# Designing a minibinder against a YdeI/OmpD-associated protein

How can a small helical protein cover a hydrophobic patch that is bordered by positive charge? This site, on a YdeI/OmpD-associated family protein from Bacteroidota, posed that problem. Its tryptophan, methionine, leucine and phenylalanine lay among lysines and arginines, which are costly to bury without a polar partner.

Target, possibly a single domain: MEELIIPEDLDEAFQHYAGSKEYFLGLSKSVKKMMLQWIVLAKRPDTRKKRIDEIAARAAEKDRPKQFQ

Starting 89-residue minibinder: SSRIEAVLEFLIEAAKGGFNPEEFVEELVDELLEYNGVSPEEIRKYMKKMKKEVSRSGDPEAWMAWEEVEDEILDVLEEYEKRKKKKKQ

Here is the predicted structure of the unmutated complex.
Amino acid sequence: MEELIIPEDLDEAFQHYAGSKEYFLGLSKSVKKMMLQWIVLAKRPDTRKKRIDEIAARAAEKDRPKQFQ
Amino acid sequence: SSRIEAVLEFLIEAAKGGFNPEEFVEELVDELLEYNGVSPEEIRKYMKKMKKEVSRSGDPEAWMAWEEVEDEILDVLEEYEKRKKKKKQ
Repeated sequence: MEELIIPEDLDEAFQHYAGSKEYFLGLSKSVKKMMLQWIVLAKRPDTRKKRIDEIAARAAEKDRPKQFQ
Repeated sequence: SSRIEAVLEFLIEAAKGGFNPEEFVEELVDELLEYNGVSPEEIRKYMKKMKKEVSRSGDPEAWMAWEEVEDEILDVLEEYEKRKKKKKQ
């Protein structure tokens, strides 16, 4: 059984936002997989960074990017 | 698979998962058009391929998701093409 792998840049973003990793890990497996795929779909580094920052920053507020509401 | 195909597959899964596809479609299709060098013709080509695949799957949830996603994508393409016509040279 494959585990979800948190990429290093997302994990690093979680460390800048208190409580964000715990919130993300508490989401359903399907929602987490979709968020990770949303990151992977970004071809440009700027877009990837924006998606990562949004996931982590919103997770610290116990929230998700609006696309995942 | 191609980036276009990966985007279309993601959009179907998002709609099947109960998320409103409008937000994802606008974001992801605009990224293909504005930043990834993809043309509306290329997107339409992959949409035809995906429609056939979903039709053949026998999965009514995938078909319903595709119909919703397809409508949103076409709206984005038409708006983009309209803007390109206004830059006539």

Every structure and binding outcome here was computed, and none was measured. Each design was made from, and compared with, the best one so far, called the working design.

## 1. R3L and E31I

The predicted effect of R3L with E31I on binding was a large reduction. Binder R3, in helix 1, had hydrogen-bonded to the backbone of target L41, and binder E31, in helix 2, had formed a salt bridge with target R51. Hydrocarbon side chains can do neither, but the variant could not be placed reliably, so the cause remained uncertain. Both changes were discarded.

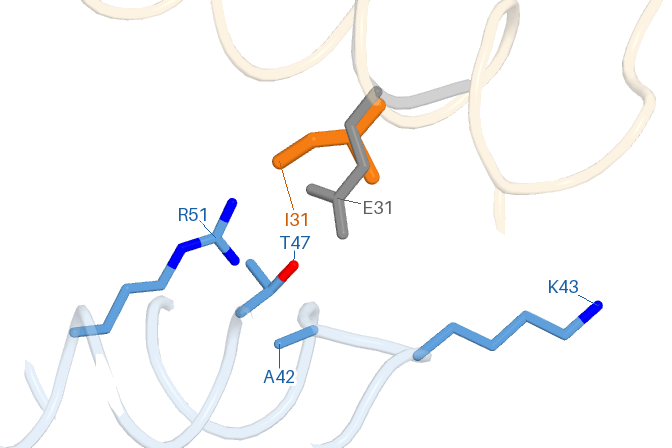
E31I laid onto the earlier design's pose, with the old side chain gray, the new one orange, and target K43, T47 and R51 blue. Dashes in these pictures mark polar contacts in a single prediction; the text follows the consensus of the predictions, so the two can differ.

## 2. N36E and K84E

Predicted binding after N36E and K84E was about the same. Binder loop position 36 touched target K43 either way, and the new acid formed no salt bridge. Binder position 84, in helix 4, had no consistent target contact. Neither change was kept.

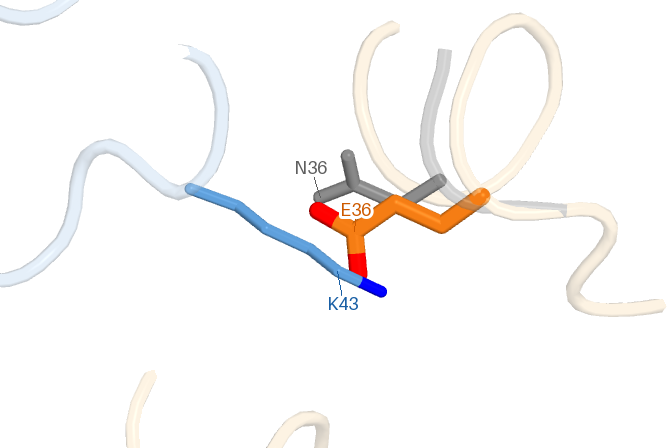
N36E beside target K43.

## 3. F19L and F24L

F19L with F24L was expected to leave binding essentially unchanged. Binder loop residue 19 still met target M34 and F68. Binder residue 24, in helix 2, kept target Q67 but lost W38 and F68, while binder F10 gained F68, perhaps compensating. Neither ring seemed essential, but the working design stayed as it was.

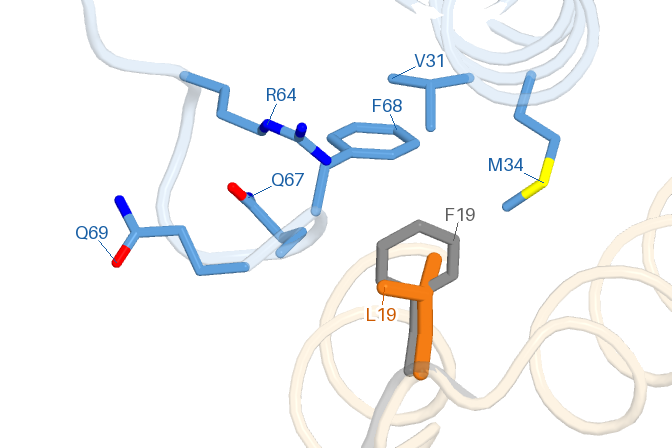
F19L with target V31, M34 and F68.

## 4. F19L and K51E

As far as predicted binding went, F19L with K51E was neutral, and was not retained. Leucine again preserved the contacts with target M34 and F68, suggesting that an aliphatic group could serve there. Binder position 51, in helix 3, stayed out of the interface with either charge.

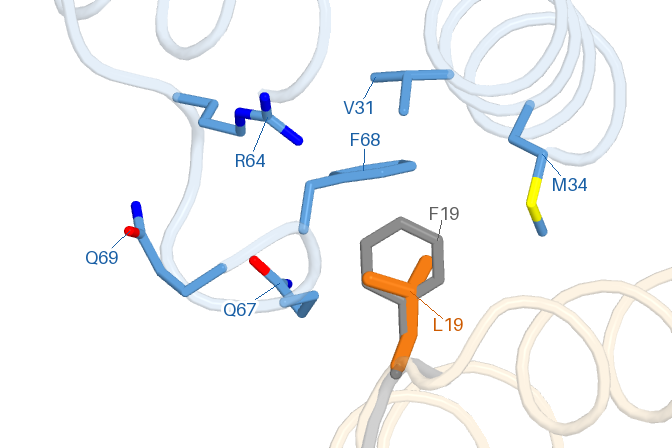
F19L near target M34, Q67 and F68.

## 5. F24I and L28V

The computed effect of F24I with L28V was a large reduction in binding, and both were dropped. Binder I24 lost target W38 and F68, binder V28 only grazed target W38 and R51, and binder E27 lost its hydrogen bond to target Q67. Leucine at 24 had shed the same aromatic contacts harmlessly, so the trouble may have been the smaller residue 28, or two β-branched side chains, which suit helices poorly.

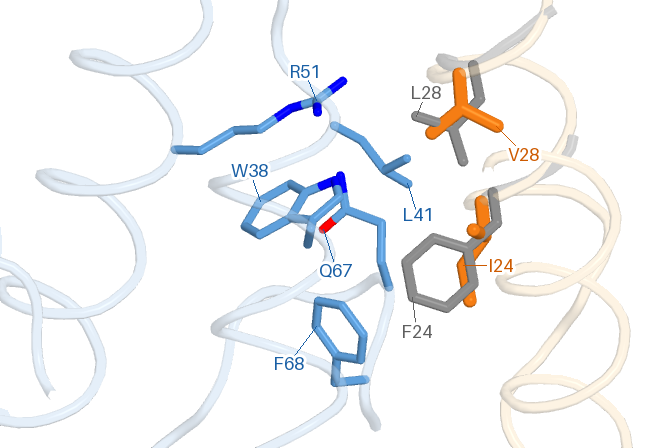
F24I and L28V with target W38, L41, Q67 and F68.

## 6. A6E and F10I

Predicted binding after A6E and F10I was greatly reduced. In helix 1, binder F10 had rested against target M34, Q37, W38 and L41, while binder A6 brushed L41. Losing the ring or placing a charge beside leucine could each have been costly, but no dependable bound structure emerged to show which. Neither was kept.

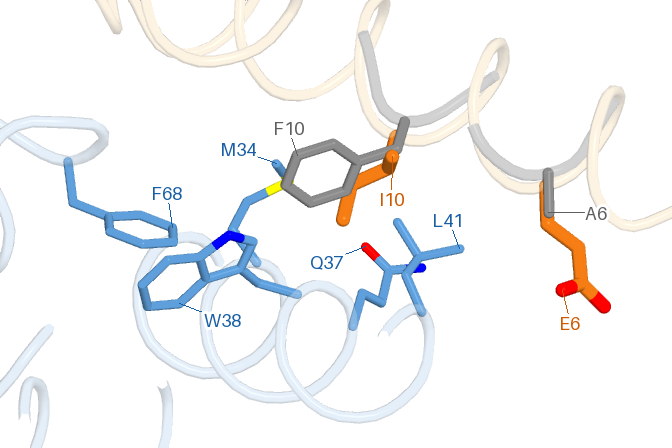
F10I and A6E with target M34, Q37, W38 and L41.

## 7. R3D and E23Y

R3D with E23Y was expected to leave binding about the same. Binder D3 exchanged a hydrogen bond to the target backbone for a salt bridge with target K43. Binder Y23, in helix 2, still touched target K66 but lost that salt bridge and the Q67 contact. Gains and losses may have cancelled, and the pair was set aside.

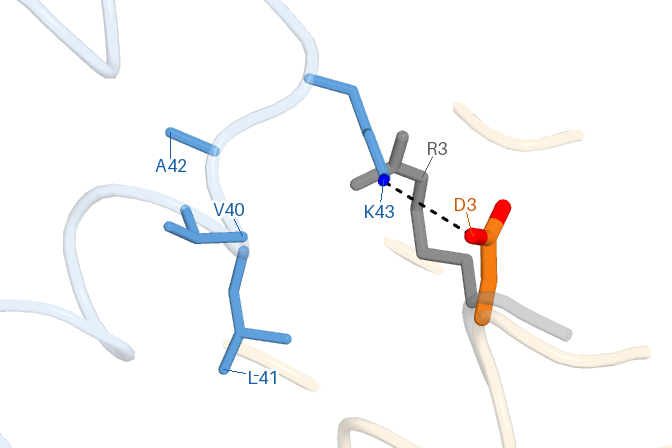
R3D near target L41 and K43.

## 8. E23A and E31D

For predicted binding, E23A with E31D was detrimental and was discarded. Binder A23 lost target K66 and scarcely reached Q67. Binder D31 kept its salt bridge with target R51, although the shorter acid may have held it less favorably. The two effects could not be separated.

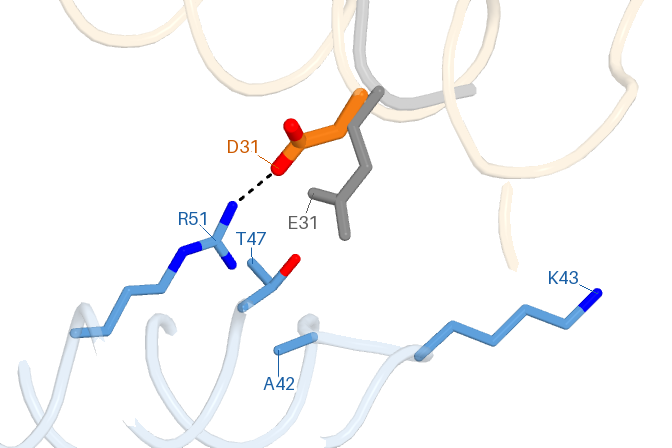
E31D with target T47 and R51.

## 9. R3E and E27R

The modelled effect of R3E with E27R was a large reduction in binding. Binder E27, in helix 2, had hydrogen-bonded to target W38 and Q67 and paired with R51. Arginine kept Q67 and found target E54, but lost the W38 hydrogen bond and R51 salt bridge. Binder E3 only skimmed target K43, and binder Y35 and N36 lost their contacts. Charge reversal beside R51 plausibly disturbed the wider interface. Both changes were dropped.

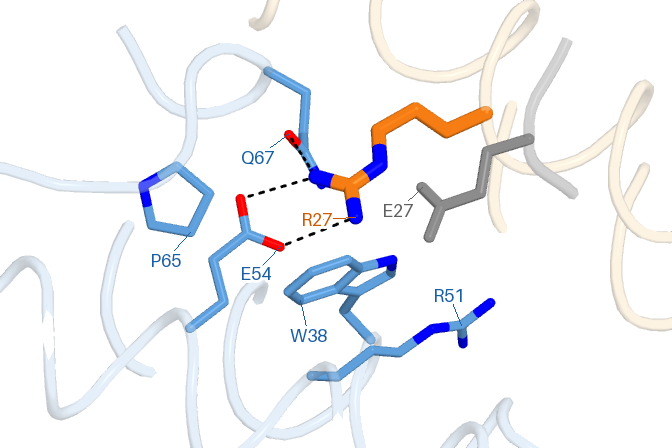
E27R among target W38, R51, E54 and Q67.

## 10. A6E and F10L

Computed binding after A6E and F10L was greatly reduced, so neither was kept. Binder L10 reached the same target residues as phenylalanine, and binder E6 lightly touched target Q37 and L41, so the contacts did not explain the loss. Because A6E accompanied both replacements of F10, either the added charge or the missing ring could have been responsible.

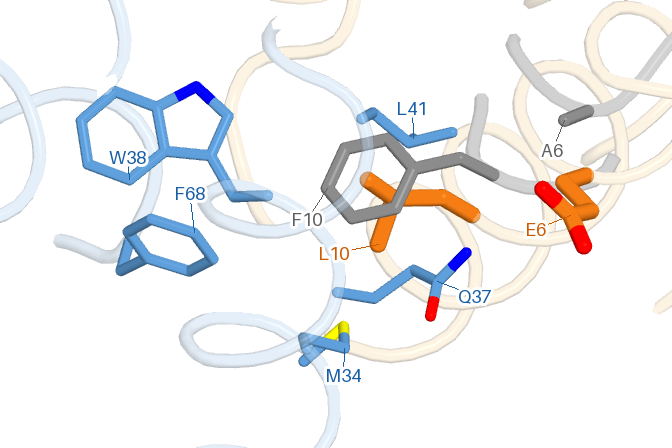
F10L and A6E with target M34, Q37, W38 and L41.

## 11. E23Q and L28W

E23Q with L28W was expected to weaken binding greatly. Binder Q23 lost the salt bridge to target K66. Binder W28 pressed against target W38, L41 and R51, but neighboring binder E27 lost its hydrogen bonds to target W38 and Q67. The bulky indole probably gained contact at that acid's expense. The pair was discarded.

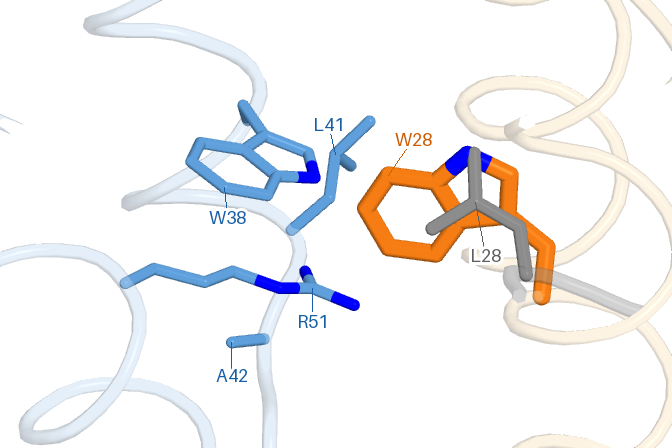
L28W with target W38, L41 and R51.

## 12. F24L and E27D

As far as modelled binding went, F24L with E27D was neutral and was not adopted. Binder L24 touched target Q67 and F68 but no longer W38. Binder D27 lost target Q67 yet retained the W38 hydrogen bond and R51 salt bridge, suggesting that these were the carboxylate's more important partners.

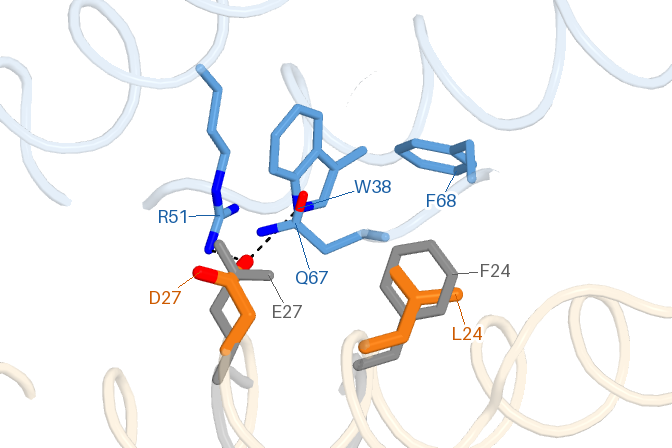
E27D and F24L with target W38, R51, Q67 and F68.

## 13. E31S and Y35E

The predicted effect of E31S with Y35E was a reduction in binding. Short, uncharged binder S31 lost target R51. Farther along helix 2, binder residue 35 moved from target R44 to K43, which binder R3 and N36 ceased to touch. An acid at 35 apparently could not replace one at 31, and neither change was kept.

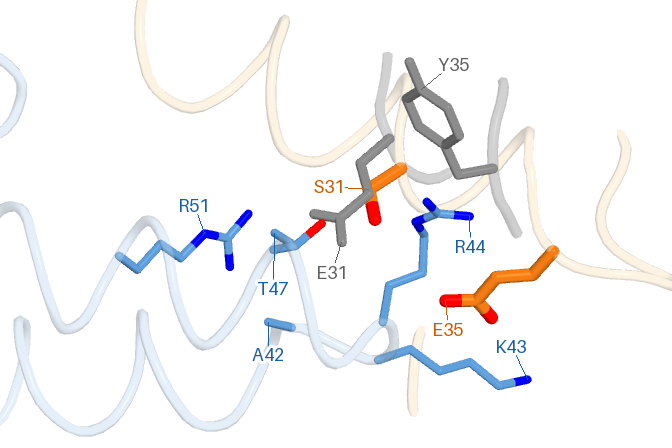
E31S and Y35E with target K43, R44 and R51.

## 14. F19V and Y35F

Modelled binding after F19V and Y35F was reduced, and both were dropped. Binder V19 kept target F68 but lost M34, which leucine had reached. Binder F35 still lay against target R44. Valine's shortness was the likelier cause, although the missing tyrosine hydroxyl could have contributed.

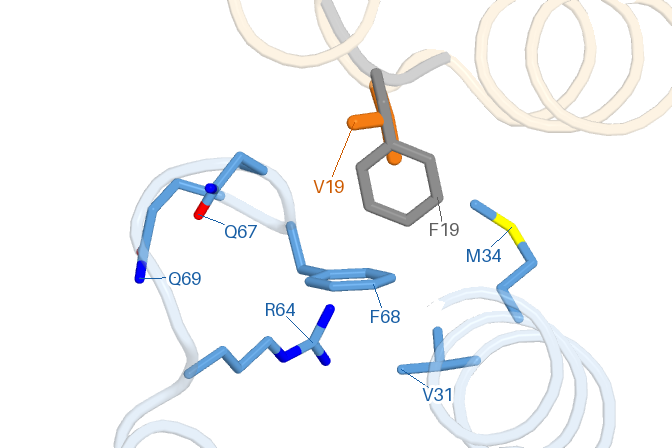
F19V near target M34 and F68.

## 15. E23A and Y35V

E23A with Y35V was expected to weaken binding. Binder A23 again gave up the salt bridge with target K66. Binder V35 still met target R44, though valine offers less surface than a ring and favors helices less. Either change might have mattered, and neither was retained.

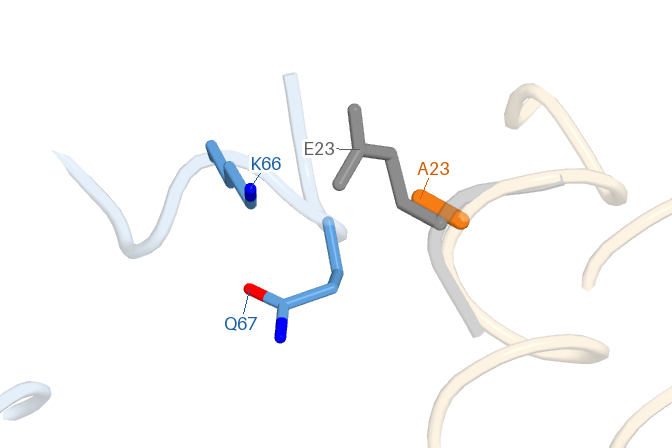
E23A beside target K66 and Q67.

## 16. R3H and L28M

For predicted binding, R3H with L28M was beneficial, and both entered the working design. Binder H3 lay against target L41 and K43 without the former backbone hydrogen bond. Binder M28 settled onto target W38 and L41, which leucine had only grazed. Binder E31 gained a hydrogen bond to target T47, while binder E27 lost its bond to target Q67. Flexible methionine may have filled the space without breaking the W38 hydrogen bond, but histidine could share the credit.

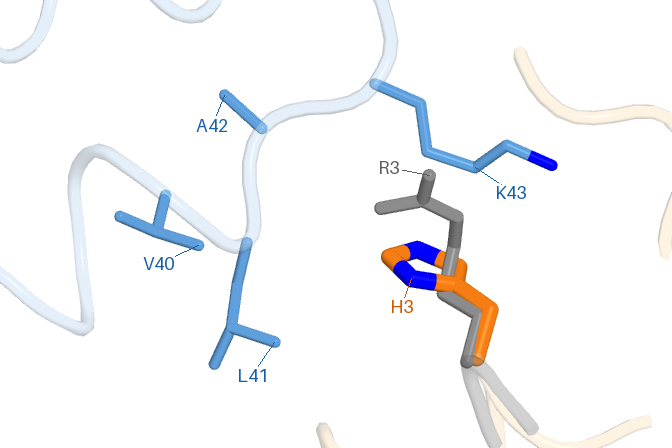
R3H with target L41 and K43.

## 17. E23A and F24L

Judged against the new working design, the predicted effect of E23A with F24L was improved binding, and both were carried forward. Binder A23 lost its salt bridge but still touched target K66 and Q67, and binder L24 kept target Q67 and F68 while releasing W38. Binder F10 gained target F68, binder F19 gained target V31, and binder E31 paired with target R44, although binder H3 left target L41. Smaller side chains may have let the surfaces settle differently. Both changes had appeared earlier without benefit, so context probably mattered.

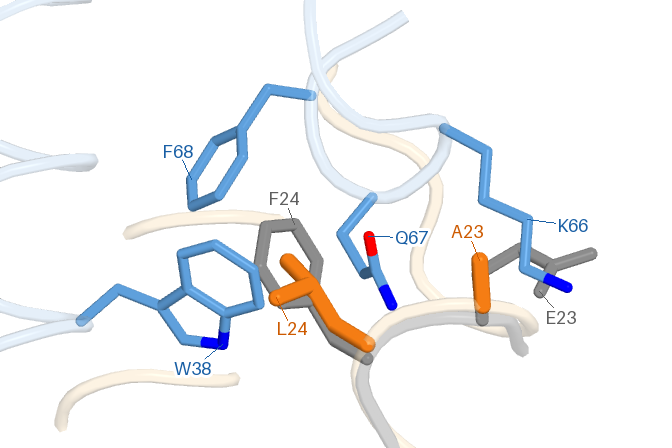
F24L and E23A with target W38, K66, Q67 and F68.

## 18. E13Q and Y35G

Predicted binding after E13Q and Y35G was about the same, and neither was adopted. Binder residue 13, in helix 1, remained at the margin of target M34. Binder G35 lost most of the contact with target R44, suggesting that the ring was dispensable in this background.

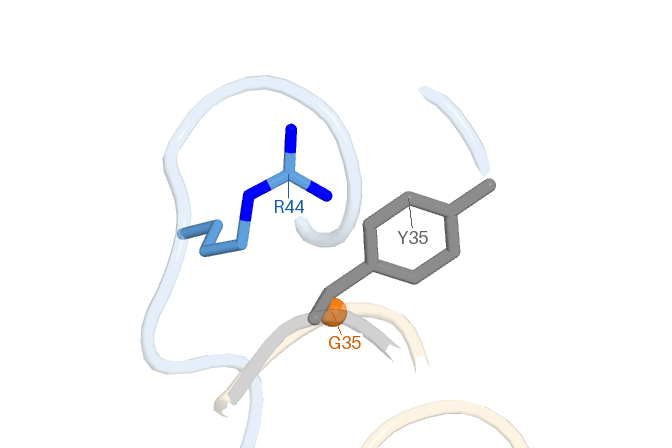
Y35G beside target R44.

## What the target wants from a binder

The best design carried R3H, E23A, F24L and L28M. It was predicted to bind far better than the start, with a confidently modelled interface.

Final sequence: SSHIEAVLEFLIEAAKGGFNPEALVEEMVDELLEYNGVSPEEIRKYMKKMKKEVSRSGDPEAWMAWEEVEDEILDVLEEYEKRKKKKKQ

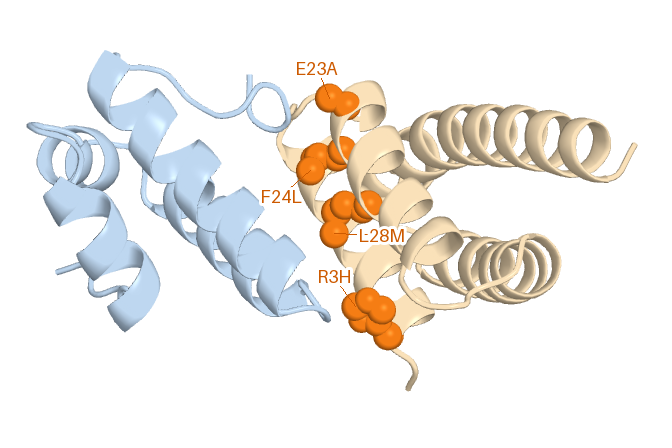
The final complex, with the target pale blue, the binder pale orange, and side chains that differ from the start as orange spheres.

The predictions favored a hydrophobic center: phenylalanine at binder position 10 over target M34, W38, L41 and F68, phenylalanine or leucine at 19 reaching M34 and F68, and flexible methionine at 28 against W38 and L41. Beside it they favored acids, with glutamate or aspartate at binder 27 engaging target W38 and R51, and glutamate at binder 31 engaging target R44 and T47. Alanine at binder 23 and leucine at 24 helped together once H3 and M28 were present, while binder positions 3 and 36 allowed some variety.

The predictions argued against reversing the charge at binder 27, shortening or removing the acid at 31, and combining an acid at 6 with loss of the ring at 10. They also disfavored valine at 19, tryptophan at 28, and β-branched residues at 24 and 28 together. Because every change was made as part of a pair, these preferences for individual positions remain inferences.